# Side-chain swaps in a nanobody against tRNA pseudouridine synthase C

This site on tRNA pseudouridine synthase C poses a mixed chemical problem. Its strands, loops and helices place nonpolar side chains, which favor burial, beside polar groups that need new hydrogen-bond partners when they lose water. A binder has to accommodate both.

Target sequence: MLEILYQDEWLVAVNKPSGWLVHRSWLDRDEKVVVMQTVRDQIGQHVFTAHRLDRPTSGVLLMGLSSEAGRLLAQQFEQHQIQKRYHAIVRGWLMEEAVLDYPLVEELDKIADKFAREDKGPQPAVTHYRGLATVEMPVATGRYPTTRYGLVELEPKTGRKHQLRRHLAHLRHPIIGDSKHGDLRQNRSGAEHFGLQRLMLHASQLSLTHPFTGEPLTIHAGLDDTWMQALSQFGWRGLLPENERVEFSAPSGQDGEISS

Starting nanobody: QVQLQESGGGLVQAGGSLRLSCTTSGRIDENYMMSWFRQAPGEEREFVGAILLINDKAYYADSVKGRFTISRDNAKNTFYLQMNSLKTEDTAVYYCAAKNIVLIPGQPETPDYWGQGTQVTVSS

This is the structural model for those sequences.
Amino acid sequence: MLEILYQDEWLVAVNKPSGWLVHRSWLDRDEKVVVMQTVRDQIGQHVFTAHRLDRPTSGVLLMGLSSEAGRLLAQQFEQHQIQKRYHAIVRGWLMEEAVLDYPLVEELDKIADKFAREDKGPQPAVTHYRGLATVEMPVATGRYPTTRYGLVELEPKTGRKHQLRRHLAHLRHPIIGDSKHGDLRQNRSGAEHFGLQRLMLHASQLSLTHPFTGEPLTIHAGLDDTWMQALSQFGWRGLLPENERVEFSAPSGQDGEISS
Amino acid sequence: QVQLQESGGGLVQAGGSLRLSCTTSGRIDENYMMSWFRQAPGEEREFVGAILLINDKAYYADSVKGRFTISRDNAKNTFYLQMNSLKTEDTAVYYCAAKNIVLIPGQPETPDYWGQGTQVTVSS
Repeated sequence: MLEILYQDEWLVAVNKPSGWLVHRSWLDRDEKVVVMQTVRDQIGQHVFTAHRLDRPTSGVLLMGLSSEAGRLLAQQFEQHQIQKRYHAIVRGWLMEEAVLDYPLVEELDKIADKFAREDKGPQPAVTHYRGLATVEMPVATGRYPTTRYGLVELEPKTGRKHQLRRHLAHLRHPIIGDSKHGDLRQNRSGAEHFGLQRLMLHASQLSLTHPFTGEPLTIHAGLDDTWMQALSQFGWRGLLPENERVEFSAPSGQDGEISS
Repeated sequence: QVQLQESGGGLVQAGGSLRLSCTTSGRIDENYMMSWFRQAPGEEREFVGAILLINDKAYYADSVKGRFTISRDNAKNTFYLQMNSLKTEDTAVYYCAAKNIVLIPGQPETPDYWGQGTQVTVSS
């Protein structure tokens, strides 16, 4: 069952888990964990795409409950009328606040894209980013005697394929757990020593004008156990107050047991 | 401003055990780790191990893993390095340090703190 973050008569939003596909393509036809299908079955009605998240990315996925609702949302995304906020854990210390305006060449799916393809050079891609905190852990990684991570806030102003992952790699601060754009040695170390077993990228918040009511709408997605473990062990609790689960703790569910 | 004082050093035979203590003059912020380093004559200071104050998880250099254990006593503001199965190559001056592991941009950095060291000599 998927966590429903928001629902009214026109829209539904869920907290997409890492590793789930948004929709099944013929390339992914054997996949059984698909958001669109699961939401449809869970709420008893069809849902319509408006945007997507990469398979390994977690967080807010907003959908229409009709074809018209899906189309209106998609237009808002295409016209950059929806404010998107993500959080990531990156390799190294990224401490500044800045705008990365760096065009990206579209990466084609070999089969899905070859019949609909248009010739395109680099496409506009803009990401605002801000370092929130850093950590230095006493674990050697590669030739470095310690391991350095950064917690970053990201606001993409465009929606190019893998944009945040590619932009952070371009800054030489790849996202931890990124098997395609990241550092494989750092990913292995993060999984082994700190439990970072997934892409550490989370779509934390969407803010928009509701396409039917005209009212402001802000949707937050809570962090999973991997994220909460990371915030706890790196001393970063409290920095993401809209997304943290206040009651998260190490497993202590043995009733009546005295800690000591 | 925090002061660190090591104690418990001395002479011990190979295969023996020794426990070092590091007492702090006051409480240390949970964003610190308490670390042990050592330095043999003519060598650079070497990381031995650390314990995170936020969750009590300890980390060790490969050269001491399985032989050394770090623990703490919060009531006494004291951290321990239990050294078992000592070898002659463990002979060094051992230093306790408190090191901040977290930095938040726009907030002042807090300094690292170091003790003065205690000699450990392992005889064959």

All structures and binding effects here are inferred by computation, not observed in experiments. Residues are numbered sequentially along each chain, not by an antibody scheme. Every swap is in the nanobody, and each variant is built from and compared with the reference, the best design so far.

Variant 1. Should N55Y be made, recognition of the target is predicted to deteriorate sharply. In CDR2, N55 only grazes target Q233, and with tyrosine there the nanobody cannot be placed with confidence. The ring may be too bulky for this spot, but no reliable contacts are available to show it. The starting design remains the reference.

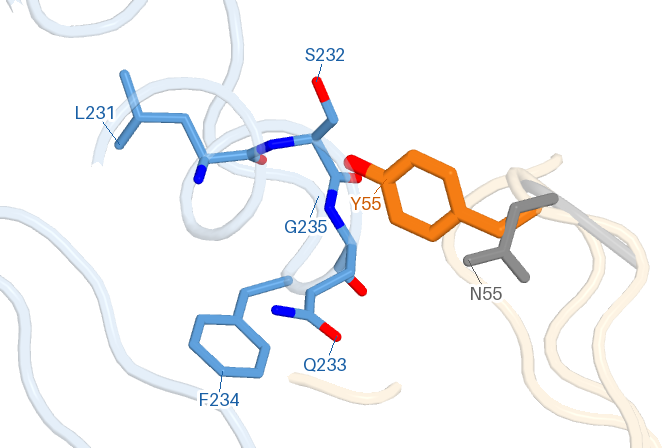
N55Y is laid onto the reference pose near target S232, Q233 and F234, with the old side chain gray, the new one orange and target residues blue. In every panel, a dashed line is a polar contact in that particular model; the description keeps to bonds found in a majority of the models.

Variant 2. For the L103R variant, predicted binding improves. Like leucine, this CDR3 arginine rests against target M95 and pairs its backbone with that of target T134. The pose shifts, a further hydrogen bond to T134 disappears, and binder P105 gains contact with target L132. Arginine plausibly offers a flexible nonpolar stem while keeping its charged tip in water. L103R is carried forward.

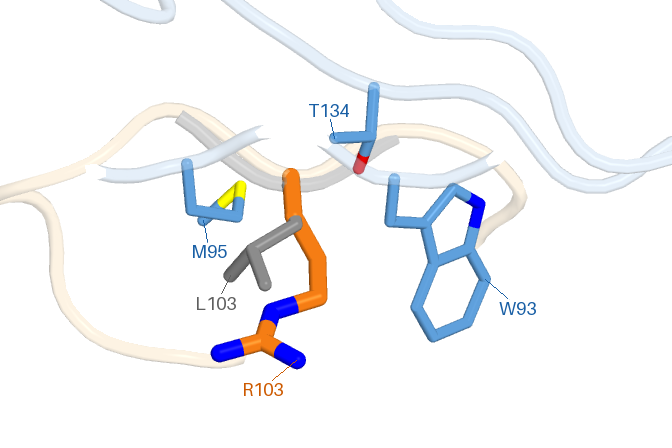
L103R is shown with target W93, M95 and T134.

Variant 3. The predicted effect of I101W on binding is strongly unfavorable. CDR3 keeps its backbone hydrogen bond to target E136, but tryptophan lies against target M137, whereas isoleucine meets V135. As the pose moves, binder A50 leaves target P138 and binder K57 reaches target G253. The broad ring seems a poor fit against V135, and the swap is dropped.

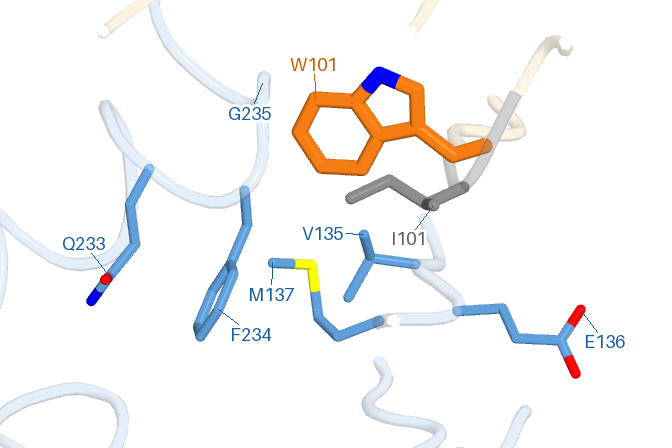
I101W is shown with target V135, E136 and M137.

Variant 4. Should I104T be made, recognition is expected to deteriorate greatly. I104 in CDR3 makes a nonpolar contact with target L239, while the threonine variant yields no dependable pose. A shorter, more polar side chain may cover that leucine poorly. Isoleucine stays.

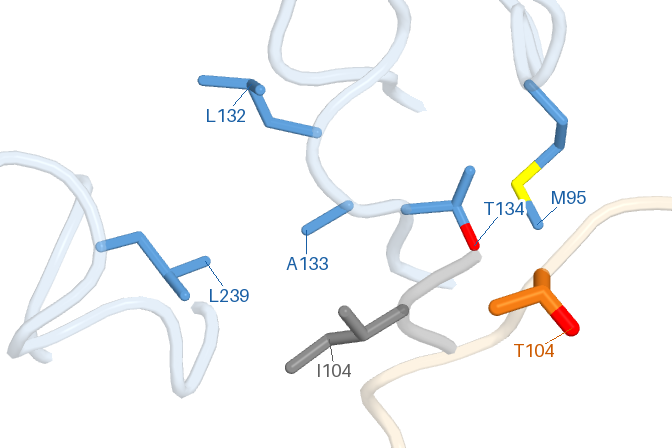
I104T is laid onto the reference pose near target L132, A133, T134 and L239.

Variant 5. For the D112Y variant, computed binding improves. Neither side chain at this CDR3 position holds a lasting contact with the target, although binder N55 gains a backbone hydrogen bond with target G253. Local contacts do not explain the gain, which might reflect the lost negative charge or a change in loop shape. D112Y joins L103R in the reference.

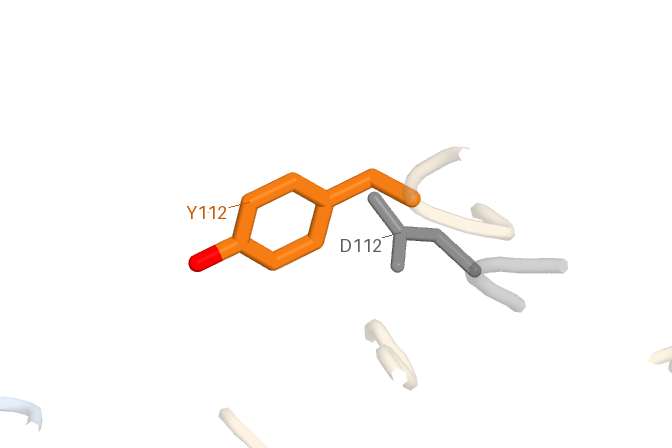
D112Y is shown with no target residue close enough to draw.

Variant 6. The predicted effect of N55D on binding is essentially null. Aspartate preserves the backbone hydrogen bond with target G253, though binder Y59 loses contact with target F194. Unlike tyrosine, aspartate is nearly the size of asparagine, which may be why it is tolerated. The reference keeps N55.

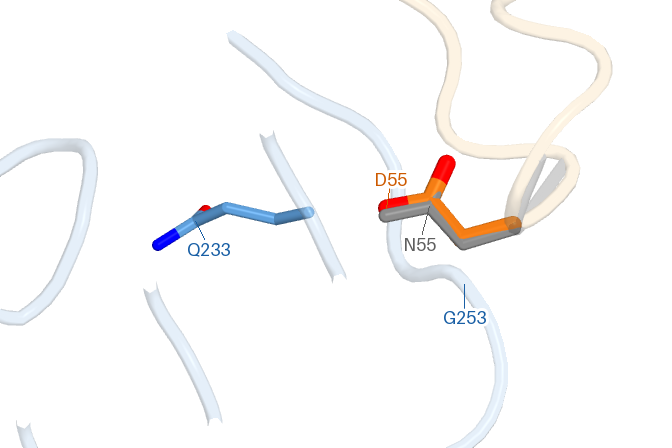
N55D is shown with target Q233 and G253.

Variant 7. Should R103F be made, modelled recognition deteriorates sharply. Phenylalanine retains both the packing against target M95 and the backbone bond with target T134, while binder L52 parts from target P138. Simply touching M95 appears insufficient, so arginine's flexibility or charge may matter. R103 stays.

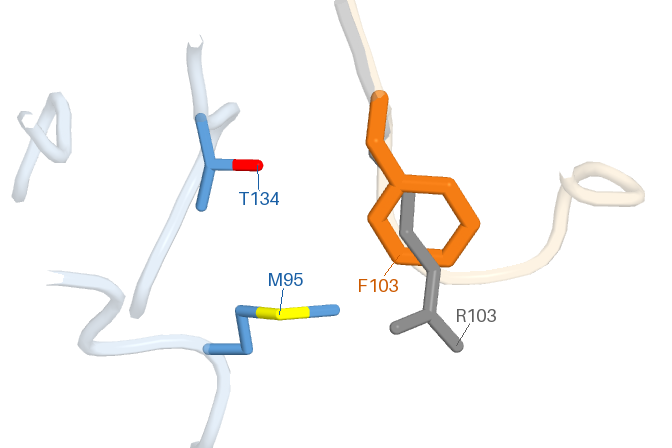
R103F is shown with target M95 and T134.

Variant 8. For the P105Q variant, predicted binding persists about unchanged. Glutamine keeps this CDR3 proline's packing against target M95 and L132, adds hydrogen bonds to the target backbone at M95 and G131, and pairs its own backbone with L132. Elsewhere, binder N55 releases target G253 and binder Y59 leaves target F194. Gains and losses may cancel, especially as new hydrogen bonds replace bonds to water. Proline is retained.

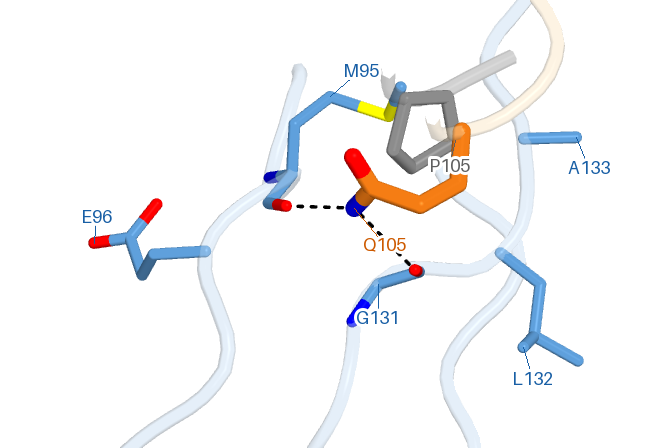
P105Q is shown with target M95, G131 and L132.

Variant 9. The computed effect of R103Y on binding is strongly unfavorable. Tyrosine meets target M95 and T134 as arginine does, so the contacts leave the loss unexplained. Together with phenylalanine, it suggests that a rigid aromatic ring suits this position poorly. The reference is unchanged.

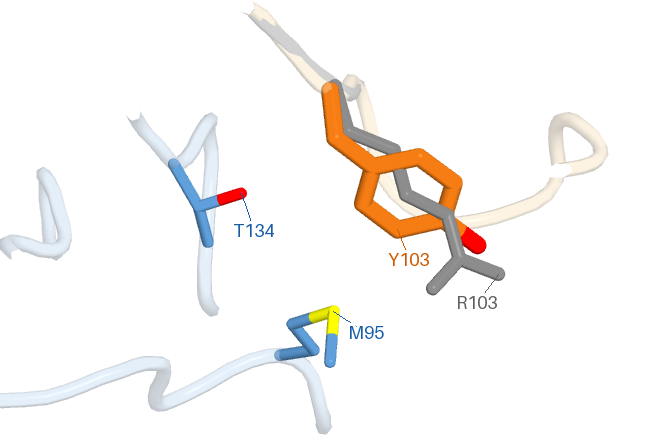
R103Y is shown with target M95 and T134.

Variant 10. Should I101L be made, recognition is predicted to deteriorate greatly. The backbone bond with target E136 survives, but packing against target V135 disappears, as does the contact of binder Y59 with target F194. Leucine has isoleucine's volume but branches one carbon farther out. As with tryptophan, missing V135 is a plausible cause, and the swap is set aside.

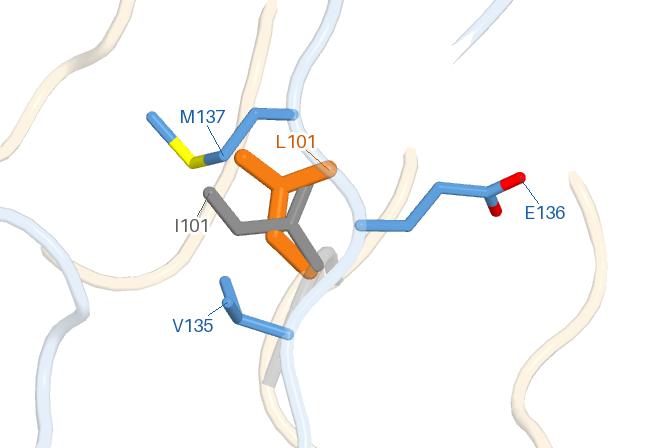
I101L is shown with target V135, E136 and M137.

Variant 11. For the variant combining K57S and V102F, predicted binding deteriorates sharply. In CDR2, the short serine loses lysine's hydrogen bond to the backbone of target H193, while CDR3 position 102 moves from target G235 to V135. Binder I54 picks up G235, and binder N55 trades target G253 for the backbone of S232 and Q233. Binder R103 loses its hold on target M95 and T134. The disruption is widespread, and neither swap can be blamed alone or is kept.

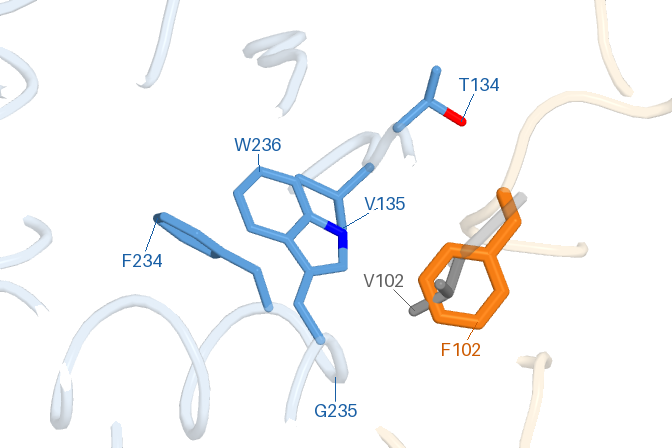
V102F is shown with target T134, V135 and G235.

Variant 12. The predicted effect of D29N with I101R is favorable. Position 29 in CDR1 makes no persistent target contact before or after. R101 preserves the packing against target V135 and the backbone bond with E136, and adds a hydrogen bond to the backbone of target Q233. Binder M33 also gains contact with target E136. Arginine's stem may stand in for isoleucine while its tip reaches a carbonyl, although neither swap is tested alone. Both enter the reference.

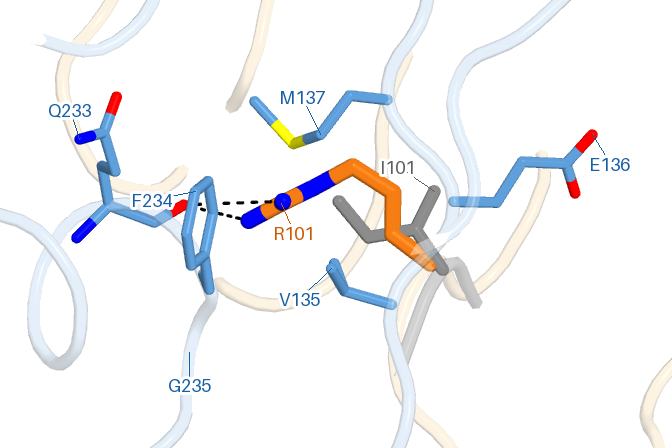
I101R is shown with target V135, E136 and Q233.

Variant 13. Should A58H and Y59V be made together, recognition is expected to deteriorate. In CDR2, position 58 gives up its backbone bond with target G256 and merely brushes E257. Valine still meets target P138 and V139 but lacks tyrosine's reach to F194. New packing of binder I54 against target Q233 and binder I104 against target A133 apparently cannot compensate. The swaps' effects cannot be separated, and both are dropped.

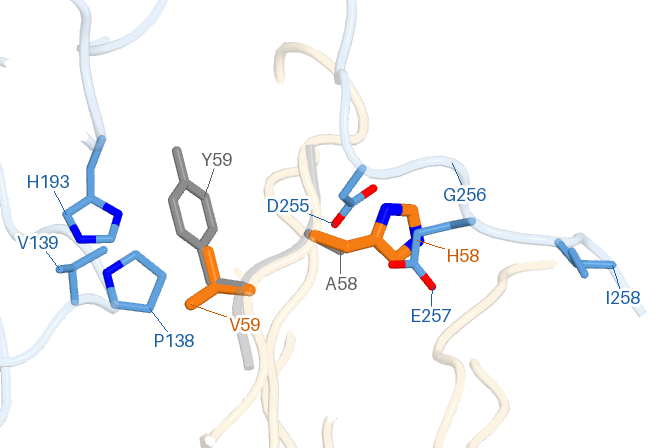
A58H and Y59V are shown with target P138, V139, G256 and E257.

Variant 14. For the Y59L variant, modelled binding deteriorates. Tyrosine spans target P138, V139 and F194, whereas leucine holds only P138, and the pose shifts. Since variants 6 and 8 lose F194 at little predicted cost, the ring's overall coverage probably matters more than that contact alone. Y59 stays.

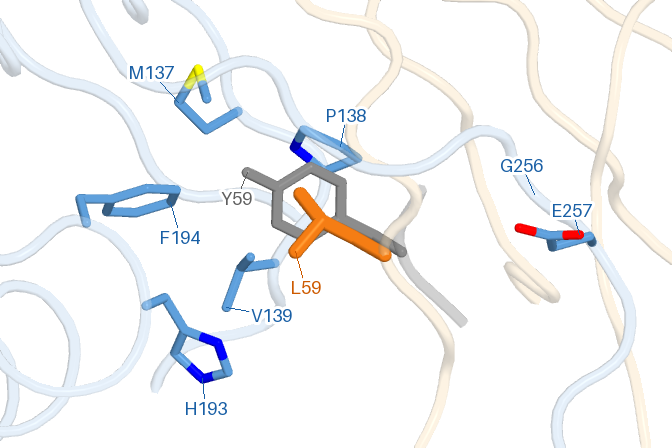
Y59L is shown with target P138, V139 and F194.

Variant 15. The computed effect of R103Y with Y112R is unfavorable. Y103 keeps the contacts with target M95 and T134, and either residue at 112 only skims target E136, so the contacts offer no explanation. The result agrees with the earlier aromatic swaps at 103 but does not isolate Y112R. Neither swap is adopted.

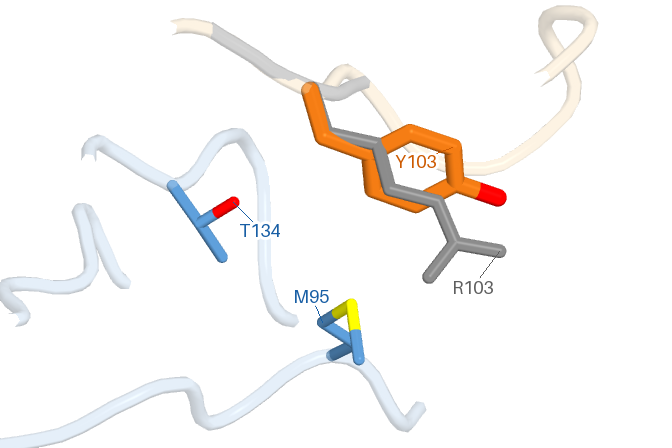
R103Y is shown beside target M95 and T134.

Variant 16. Should R101Q and V102N be made together, predicted recognition deteriorates greatly. Glutamine keeps the backbone pairing with target E136 and adds a bond to that backbone, but loses target V135 and Q233. Asparagine exchanges packing against target G235 for a hydrogen bond to the backbone of F234, and binder R103 bonds further to target T134. These polar contacts seem a poor substitute for the lost packing, though each swap's share is unknown. Both are discarded.

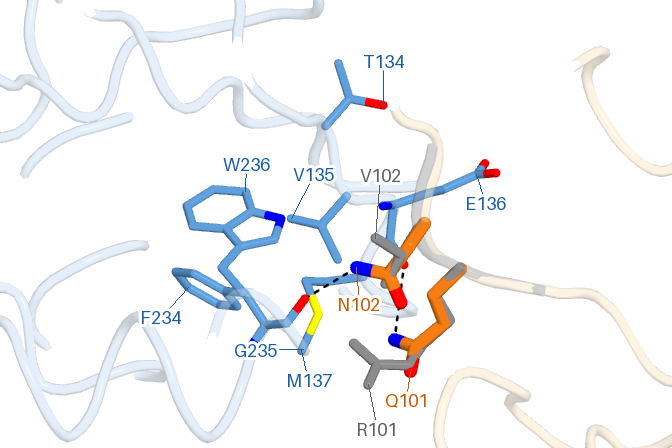
R101Q and V102N are shown with target V135, E136, F234 and G235.

Variant 17. The predicted effect of E109M on binding is roughly null. In CDR3, methionine settles against target W93, which glutamate scarcely reaches, and binder K99 replaces binder M33 against target E136. Methionine generally suits an aromatic neighbor, but here the contact brings no evident net benefit. E109 stays.

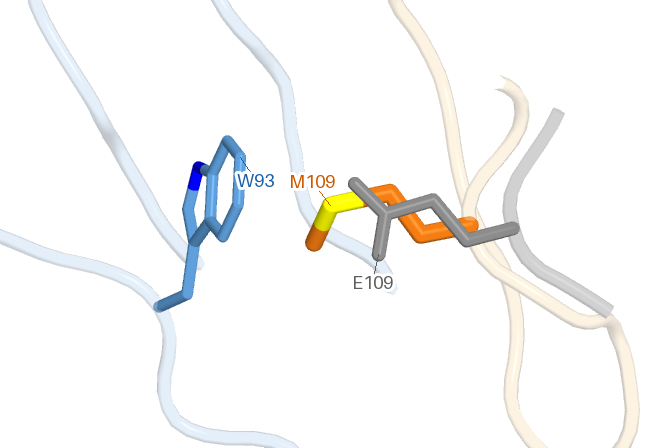
E109M is shown with target W93.

The best design overall is variant 12, which carries D29N, I101R, L103R and D112Y. It is predicted to bind far better than the start, and its interface is modelled with confidence.

Final sequence: QVQLQESGGGLVQAGGSLRLSCTTSGRINENYMMSWFRQAPGEEREFVGAILLINDKAYYADSVKGRFTISRDNAKNTFYLQMNSLKTEDTAVYYCAAKNRVRIPGQPETPYYWGQGTQVTVSS

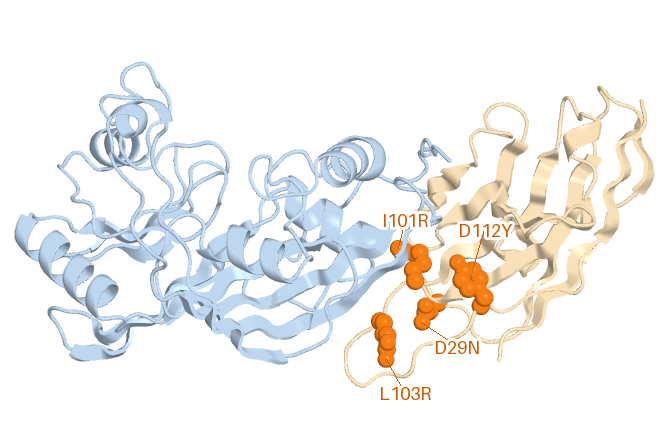
The final complex is shown with the target pale blue, the nanobody pale orange and the side chains that differ from the start as orange spheres.

The predictions favor a CDR3 whose backbone pairs with the target strand at T134 and E136, using binder positions 103 and 101. Position 101 does best with a side chain that packs against target V135, as isoleucine and arginine do, and arginine also reaches the backbone of target Q233. At 103, arginine is preferred against target M95. Around these, the favored design keeps nonpolar V102, I104 and P105, although glutamine is tolerated at 105.

The predictions also favor enclosing target P138 with binder M33, F47, A50, L52 and an aromatic Y59, while binder K57 and A58 bond to the target backbone at H193 and G256. Tyrosine is preferred over aspartate at binder position 112, despite having no firm contact. They disfavor aromatic rings at 55, 101 and 103, leucine at 101, threonine at 104 and smaller aliphatic residues at 59. Across these variants, extra hydrogen bonds accompany a predicted gain only when the existing packing is preserved.